The target was small ribosomal subunit protein bS6.

Target sequence: MRTYENIMIVHPDKVADEYNAVVEKFKGVLTDLNANLLKVDEWGVRKLAYPVKKQGRGSYVLTVFEADPTIIDEYERRLRLDEAVIKFQTVLLEKGFVEEAAAAAEEGANAEEEE

Starting minibinder sequence: GAELDRKLAEAQAFLDKDEPPDLTEMAGHWGYLMAALEVANDEEERVVSRFIQRFVDKMYEHGLTLKEAMDIAIALQ

A model of the two together, with the target as the first chain:
Amino acid sequence: MRTYENIMIVHPDKVADEYNAVVEKFKGVLTDLNANLLKVDEWGVRKLAYPVKKQGRGSYVLTVFEADPTIIDEYERRLRLDEAVIKFQTVLLEKGFVEEAAAAAEEGANAEEEE
Amino acid sequence: GAELDRKLAEAQAFLDKDEPPDLTEMAGHWGYLMAALEVANDEEERVVSRFIQRFVDKMYEHGLTLKEAMDIAIALQ
Repeated sequence: MRTYENIMIVHPDKVADEYNAVVEKFKGVLTDLNANLLKVDEWGVRKLAYPVKKQGRGSYVLTVFEADPTIIDEYERRLRLDEAVIKFQTVLLEKGFVEEAAAAAEEGANAEEEE
Repeated sequence: GAELDRKLAEAQAFLDKDEPPDLTEMAGHWGYLMAALEVANDEEERVVSRFIQRFVDKMYEHGLTLKEAMDIAIALQ
């Protein structure tokens, strides 16, 4: 099991229920792939430093999860197939999620505090 | 393209510095790389993705979260 951080940018036209459905979909995909979801941080709609797929804005969602490295290709494949996801990047956290406690306290992410 | 090659060279030079990094400059490079990934061809995508990983590692080593880095990158527009 390794710790990963993924940034997903959702198309700015996906709002309210559509946006929430995208976020919940990929949380479900992680669960289906036996990942342990540690954090979901929704940054909201932000301007992009440069256009992405001709969009000047996007809705940023950061997720941190523990997973077997073998599932990452499939997770990214599913991200790549969804038209609502205009960009994503997965990175390995080599030192693990050492900031979990501080980030969790700020966000009140109680699910990450359970056993 | 030529612009990407120049930006990658600047990013590499930033990473090669032996001094404490300028967090604003670091966030700027990362923000550009995230945007460049969208328009990269297959070969460029591999290179850009490796740079993104290196910048994320460095940002975390120096206490900069991705949320803070994005806010900085947007402010640099």

All structures and binding outcomes described here were computed predictions, with no experimental measurements behind them.

When the first trial put I52H into the binder, predicted affinity for the target fell. The edit replaced a hydrophobic side chain in helix 3 with a more polar ring. Neither version could be placed reliably on the target, so no contacts explained the drop. The starting sequence remained the working design.

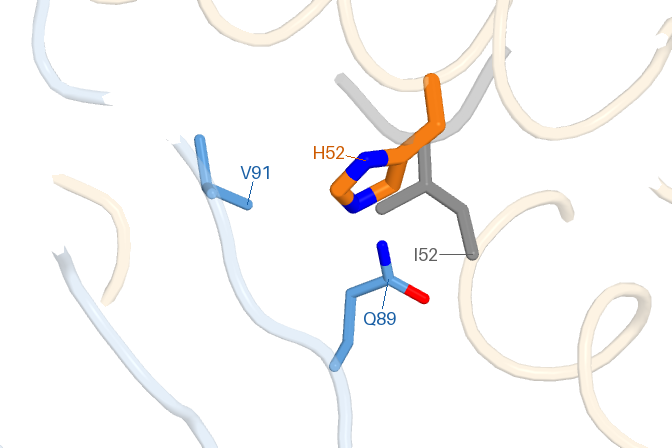
The I52H edit with target Gln89 and Val91, shown, as in all close-ups, with the old side chain gray, the new one orange and target residues blue. Each close-up shows one of several predicted models, with close polar atoms joined by dashes; the description keeps to bonds found in a majority of the models.

Trial 2 concerned M34A and Q77E, and predicted binding worsened. Helix 2 lost a long hydrophobic side chain, and the binder's last residue gained a negative charge. The binding mode was still uncertain, and the effects of the two edits could not be separated. Neither was kept.

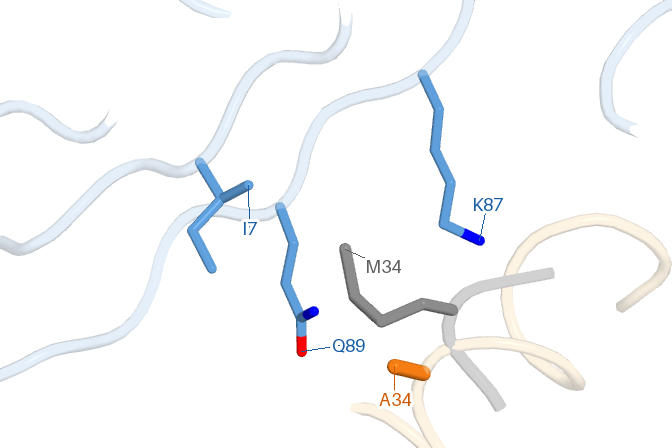
The M34A edit with target Ile7, Lys87 and Gln89.

In trial 3, the effect of K67M on modelled binding was negative. Methionine preserved much of lysine's length in helix 4 but removed its charge. With no dependable placement before or after, the cause stayed open, and the edit was dropped.

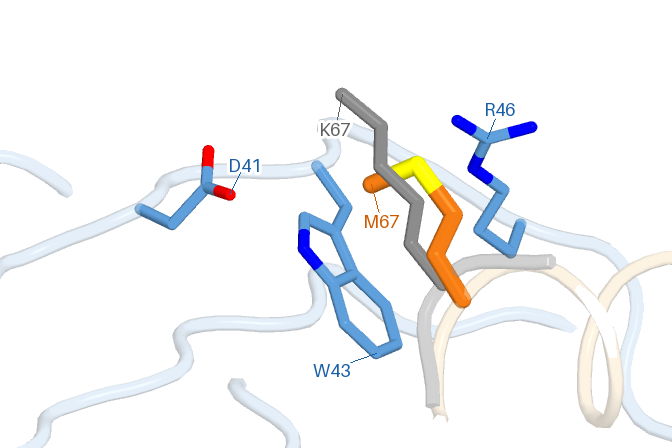
The K67M edit with target Asp41, Trp43 and Arg46.

The predicted affinity of the E38M variant in trial 4 came out far ahead of the working design. The binder now took up a well-defined position, with Met38 in helix 2 resting against target Ile9 and Lys87. Methionine suits both an isoleucine and the hydrocarbon stem of a lysine, whereas glutamate is costly to remove from water. That difference probably allowed this face of the helix to settle onto the target. E38M was carried forward.

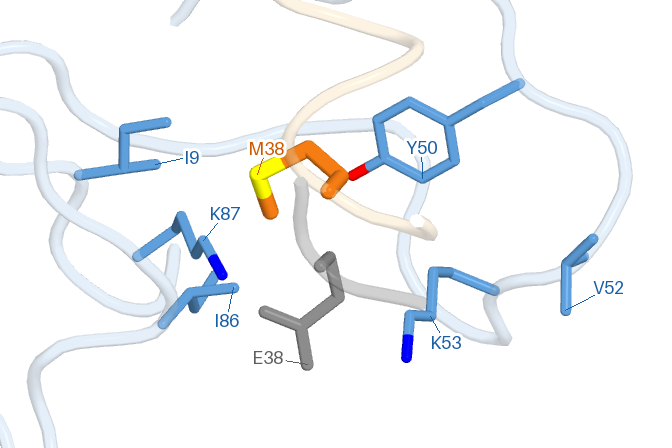
The E38M edit with target Ile9, Tyr50, Val52, Lys53, Ile86 and Lys87.

With S49K and I74E, the binder in trial 5 was predicted to be a far stronger hit than the working design. In helix 3, Ser49 had formed a hydrogen bond with target Gln89. Lys49 lay along that residue, bonded to it through its own backbone, and reached the backbone of target Phe88 with another hydrogen bond. In helix 4, Ile74 had leaned on target Arg46 and Lys47, while Glu74 sat against target Arg46 and Leu48 and formed a salt bridge with the arginine.

Elsewhere, binder Met34 gained packing and a backbone hydrogen bond with target Tyr60, and binder Ala36 met target Tyr50. Binder Met38 and Leu66 lost touch with target Lys87 and Ile7, respectively. Both the longer reach and the charge pairing plausibly helped, but this trial could not divide the credit. Both edits joined the working design.

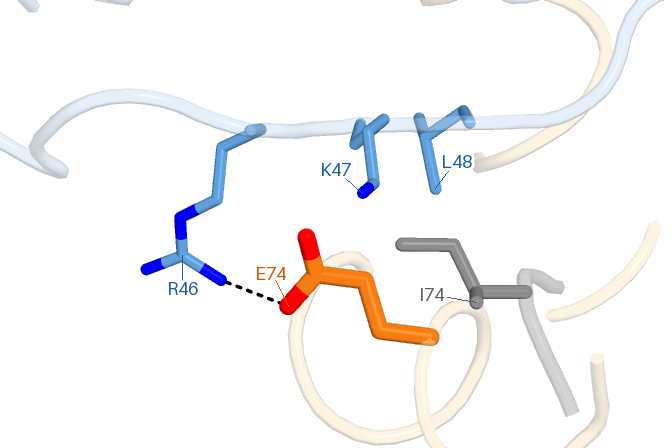
The I74E edit with target Arg46, Lys47 and Leu48.

When trial 6 introduced E74D, computed affinity fell sharply. Binder Asp74 retained the salt bridge to target Arg46 but lost the glutamate's packing against target Arg46 and Leu48. Aspartate carries the same charge on a side chain one methylene shorter, so the comparison suggested that this position needed length as well as charge. Glu74 stayed.

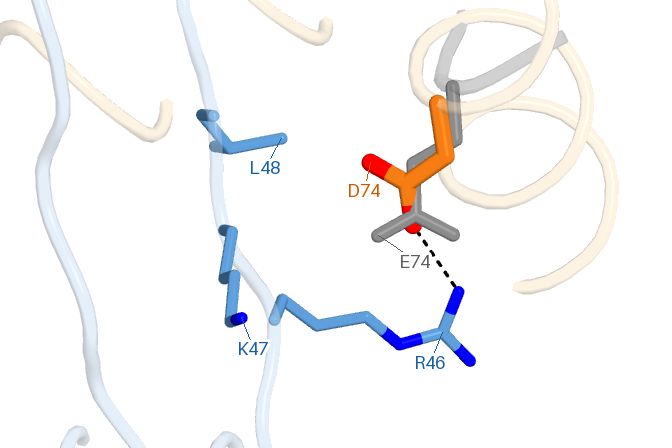
The E74D edit with target Arg46, Lys47 and Leu48.

The edit in trial 7 was Y60L, and modelled binding worsened. The binder's Tyr60, in helix 3, had rested against target Glu5 and Leu93 and hydrogen-bonded to the glutamate. Leucine only grazed target Leu93. It has neither the ring's reach nor its hydroxyl, which probably accounted for the loss, and the tyrosine was retained.

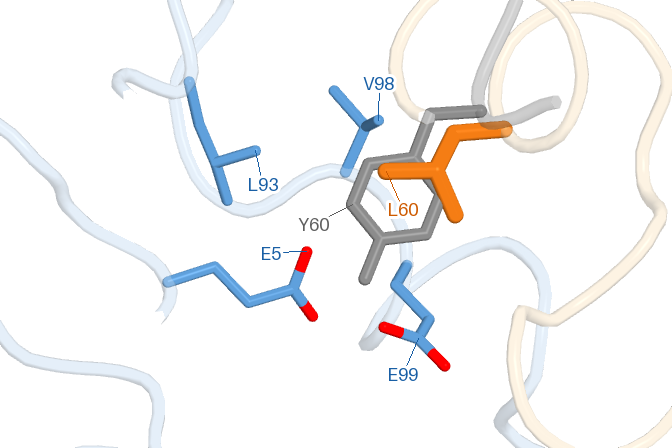
The binder's Y60L edit with target Glu5, Leu93, Val98 and Glu99.

The combined effect of A35S and K49R on predicted binding, in trial 8, was negative. In helix 2, Ala35 had made a nonpolar contact with target Leu48, which Ser35 exchanged for a hydrogen bond to that residue's backbone. Binder Arg49 preserved the lysine's interactions and added a hydrogen bond to target Gln89. Binder Met38 regained target Lys87, binder Gln77 took over from Ala36 in touching target Tyr50, and binder Met34 left target Tyr60. New hydrogen bonds may have gained little here, since polar groups must give up bonds to water to make them. Neither edit could be blamed alone, and both were discarded.

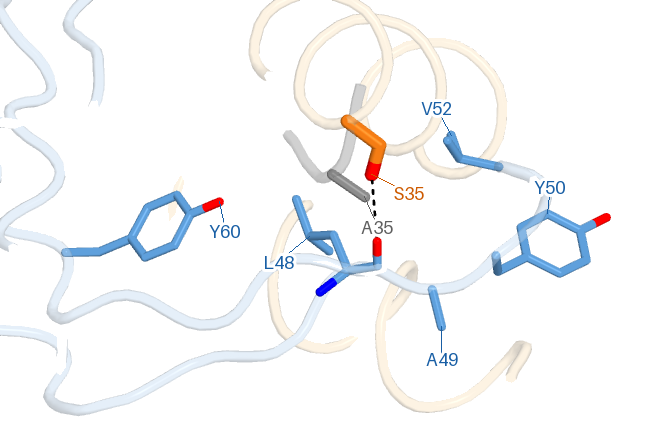
The A35S edit with target Leu48, Ala49, Tyr50, Val52 and Tyr60.

Carrying E74R and Q77R, the binder in trial 9 was a far weaker predicted hit than the working design. Binder Glu74 had paired with target Arg46, while Gln77 had touched target Leu48 and hydrogen-bonded to the backbones of target Lys47 and Ala49. The variant could no longer be placed with confidence. Repulsion from target Arg46 and Lys47 was a likely cause, although the share of each new arginine was unknown. The working design was unchanged.

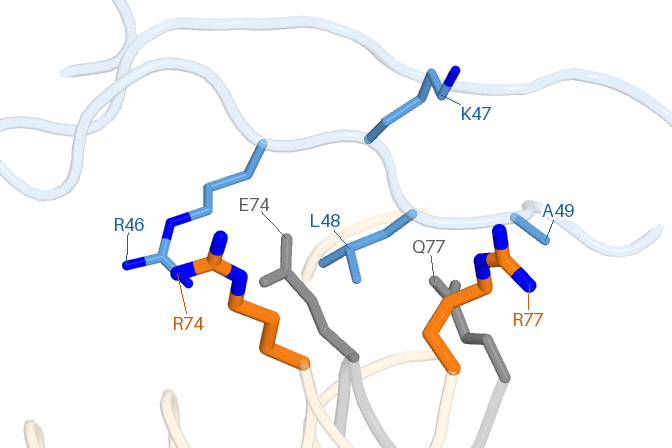
The E74R and Q77R variant laid onto the earlier design's pose, with target Arg46, Lys47, Leu48 and Ala49.

When E68K went into helix 4 in trial 10, predicted affinity fell. Neither side chain made lasting contact with the target. Elsewhere, the backbone of binder Leu37 bonded to target Lys87, and binder Met38 and Leu66 met target Ile86 and Ile7, respectively. Binder Met34 lost target Tyr60, and binder Leu37 lost target Ile9. These mixed changes did not clearly explain the result, and Glu68 stayed.

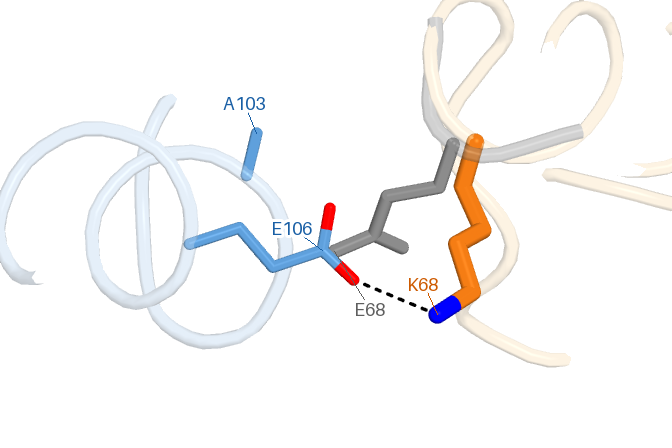
The E68K edit with target Ala103 and Glu106.

Trial 11 brought E3A and A36Y together, and computed binding worsened greatly. Glu3 in helix 1 had touched target Pro51, and Ala36 in helix 2 had sat against target Tyr50. Neither replacement held a steady contact, and the binder shifted: its Met34 moved from target Tyr60 to Gln89, its Met38 gained target Lys87, and its Leu37 left target Ile9. Tyrosine may have been too bulky for the alanine's space, though E3A could also have contributed. Both edits were dropped.

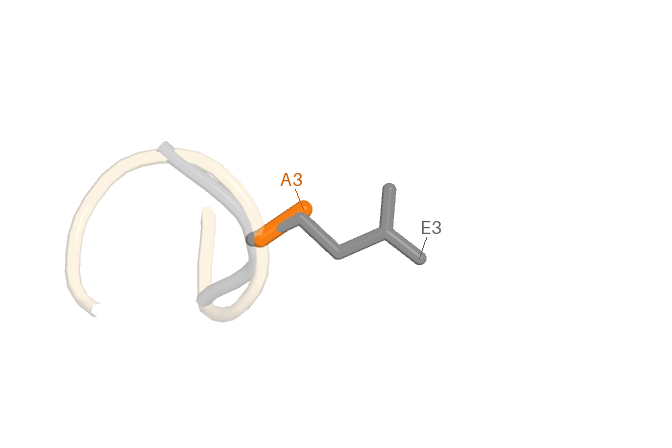
The E3A edit with the old binder laid onto the new pose, and no target residue close enough to be drawn.

In trial 12, the effect of M70F on predicted binding was strongly negative. In helix 4, both methionine and phenylalanine nestled among target Trp43, Arg46, Leu48 and Tyr60, so their partners alone did not explain the difference. Binder Met34 and Leu37 lost target Tyr60 and Ile9, respectively, while binder Met38 and Leu66 gained target Ile86 and Ile7. A rigid ring may have fitted this site less well than a flexible chain. Met70 was retained.

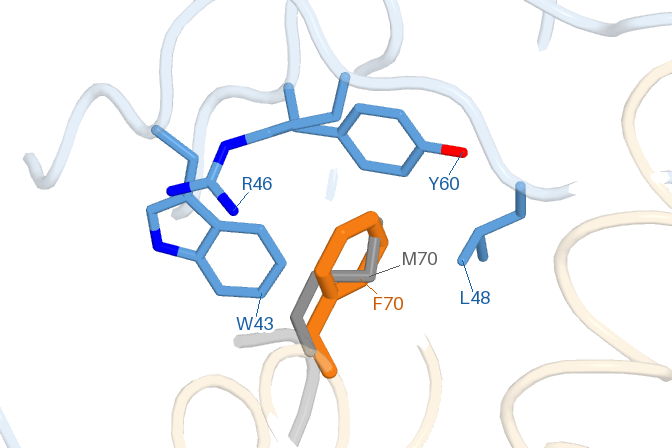
The M70F edit with target Trp43, Arg46, Leu48 and Tyr60.

Set against the working design, the modelled affinity of the L64D variant in trial 13 came out far behind. Binder Leu64, in the loop between helices 3 and 4, had no persistent target contact, yet its replacement left the binding mode uncertain. The interface offered no direct explanation, but the leucine may have supported the binder's own fold in a way that a charged residue could not. The edit was rejected.

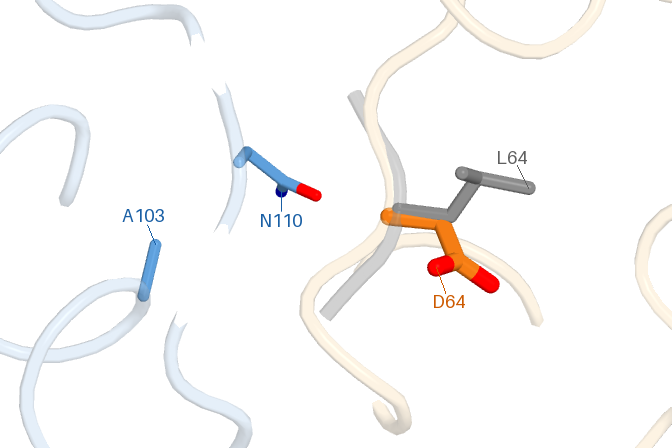
The L64D edit with target Ala103 and Asn110.

The binder with A40F and I52G, in trial 14, was expected to be a much weaker hit than the working design. Its loop residue Ala40 had used its backbone to hydrogen-bond to target Lys87, whereas Phe40 found no steady partner. Binder Ile52 had pressed against target Gln89, which Gly52 scarcely reached. The binder shifted, its Met38 gaining target Lys87 as its Met34 and Leu37 lost target Tyr60 and Ile9. Added bulk in the loop, lost packing and glycine's tendency to loosen helices were all possible causes. Neither edit was kept.

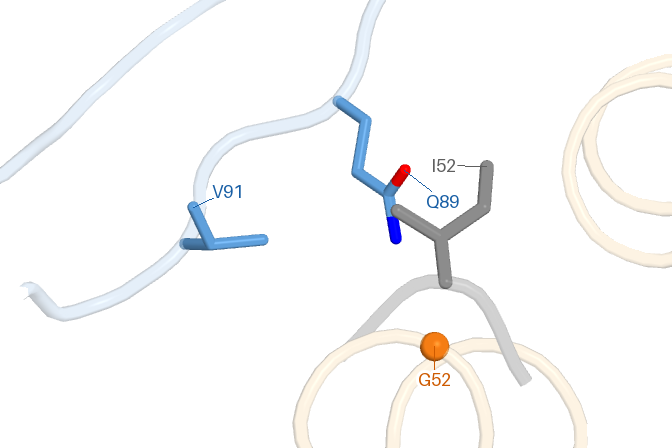
The I52G edit with target Gln89 and Val91.

When trial 15 put L66Q into helix 4, predicted affinity rose. Leu66 had lain against target Trp43, whereas Gln66 hydrogen-bonded to target Glu5 and Gln89 and touched target Ile7. Glutamine's amide can both donate and accept hydrogen bonds, which probably suited this partly polar patch. Binder Met34 and Leu37 also met target Gln89, and the Leu37 backbone bonded to target Lys87. Their respective contacts with target Tyr60 and Ile9 disappeared, as in several weaker variants, so those losses alone were a poor guide to the outcome. L66Q was carried forward.

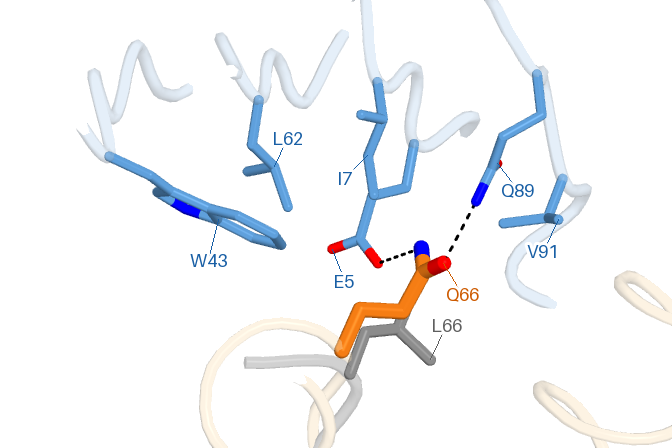
The L66Q edit with target Glu5, Ile7, Trp43, Leu62, Gln89 and Val91.

Trial 16 concerned E45W and V56W, both in helix 3, and predicted binding worsened greatly. Binder Glu45 had formed a salt bridge with target Arg80, and binder Val56 had fitted against target Val91. With the tryptophans, no reliable arrangement of the complex emerged. Loss of the charge pair, crowding by the large rings, or both could have been responsible. Both edits were discarded.

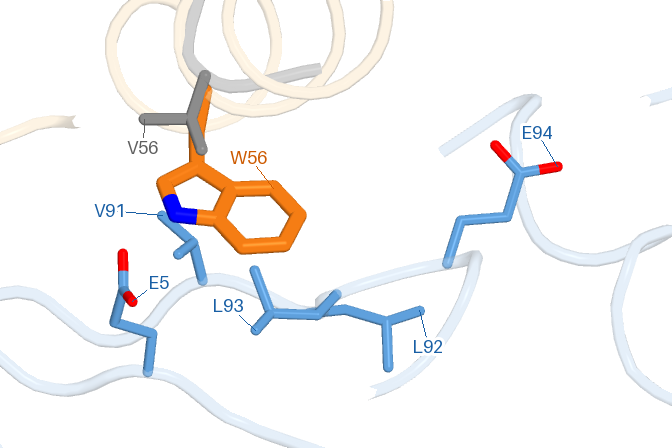
The V56W edit, with the variant laid onto the earlier design's pose, beside target Glu5, Val91, Leu92, Leu93 and Glu94.

The best design overall carried E38M, S49K, L66Q and I74E. It had a confidently modelled interface and was predicted to bind far better than the start.

Final sequence: GAELDRKLAEAQAFLDKDEPPDLTEMAGHWGYLMAALMVANDEEERVVKRFIQRFVDKMYEHGLTQKEAMDIAEALQ

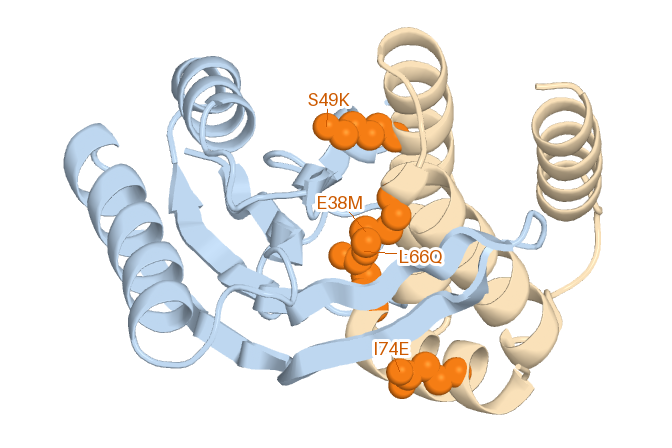
The whole final complex, with the target pale blue, the binder pale orange and the side chains that differ from the start as orange spheres.

For this target, the predictions favored a largely nonpolar face on binder helix 2. Met38, the clearest single gain, ended against target Ile9, Gly56 and Ile86, while the binder's small Ala35 and Ala36 lay against target Tyr50. On helix 4, they favored flexible Met70 beside target Trp43 and Leu48, an amide at position 66 to link target Glu5 and Gln89, and an acid of glutamate's length at position 74 for target Arg46. Binder Lys67 and Asp71 added salt bridges to target Asp41 and Arg46, and binder Gln77 bonded to the backbone of target Ala49.

On helix 3, the predictions favored tyrosine over leucine at position 60, reaching target Glu5 and Leu93. The preferred design also matched its Glu45 with target Arg80, its Val56 with target Val91, and its Lys49 with the backbone of target Phe88, despite the nearby like charge of target Arg80. Those three positions were changed only in paired edits, so their individual requirements were less certain.

The predictions argued against shortening binder Glu74, putting phenylalanine at position 70, or assuming that residues without target contacts, such as binder Leu64 and Glu68, were free to change. More tentatively, the paired edits warned against positive charges facing target Arg46 and Lys47, glycine within helix 3, and large aromatic rings where small side chains already fitted.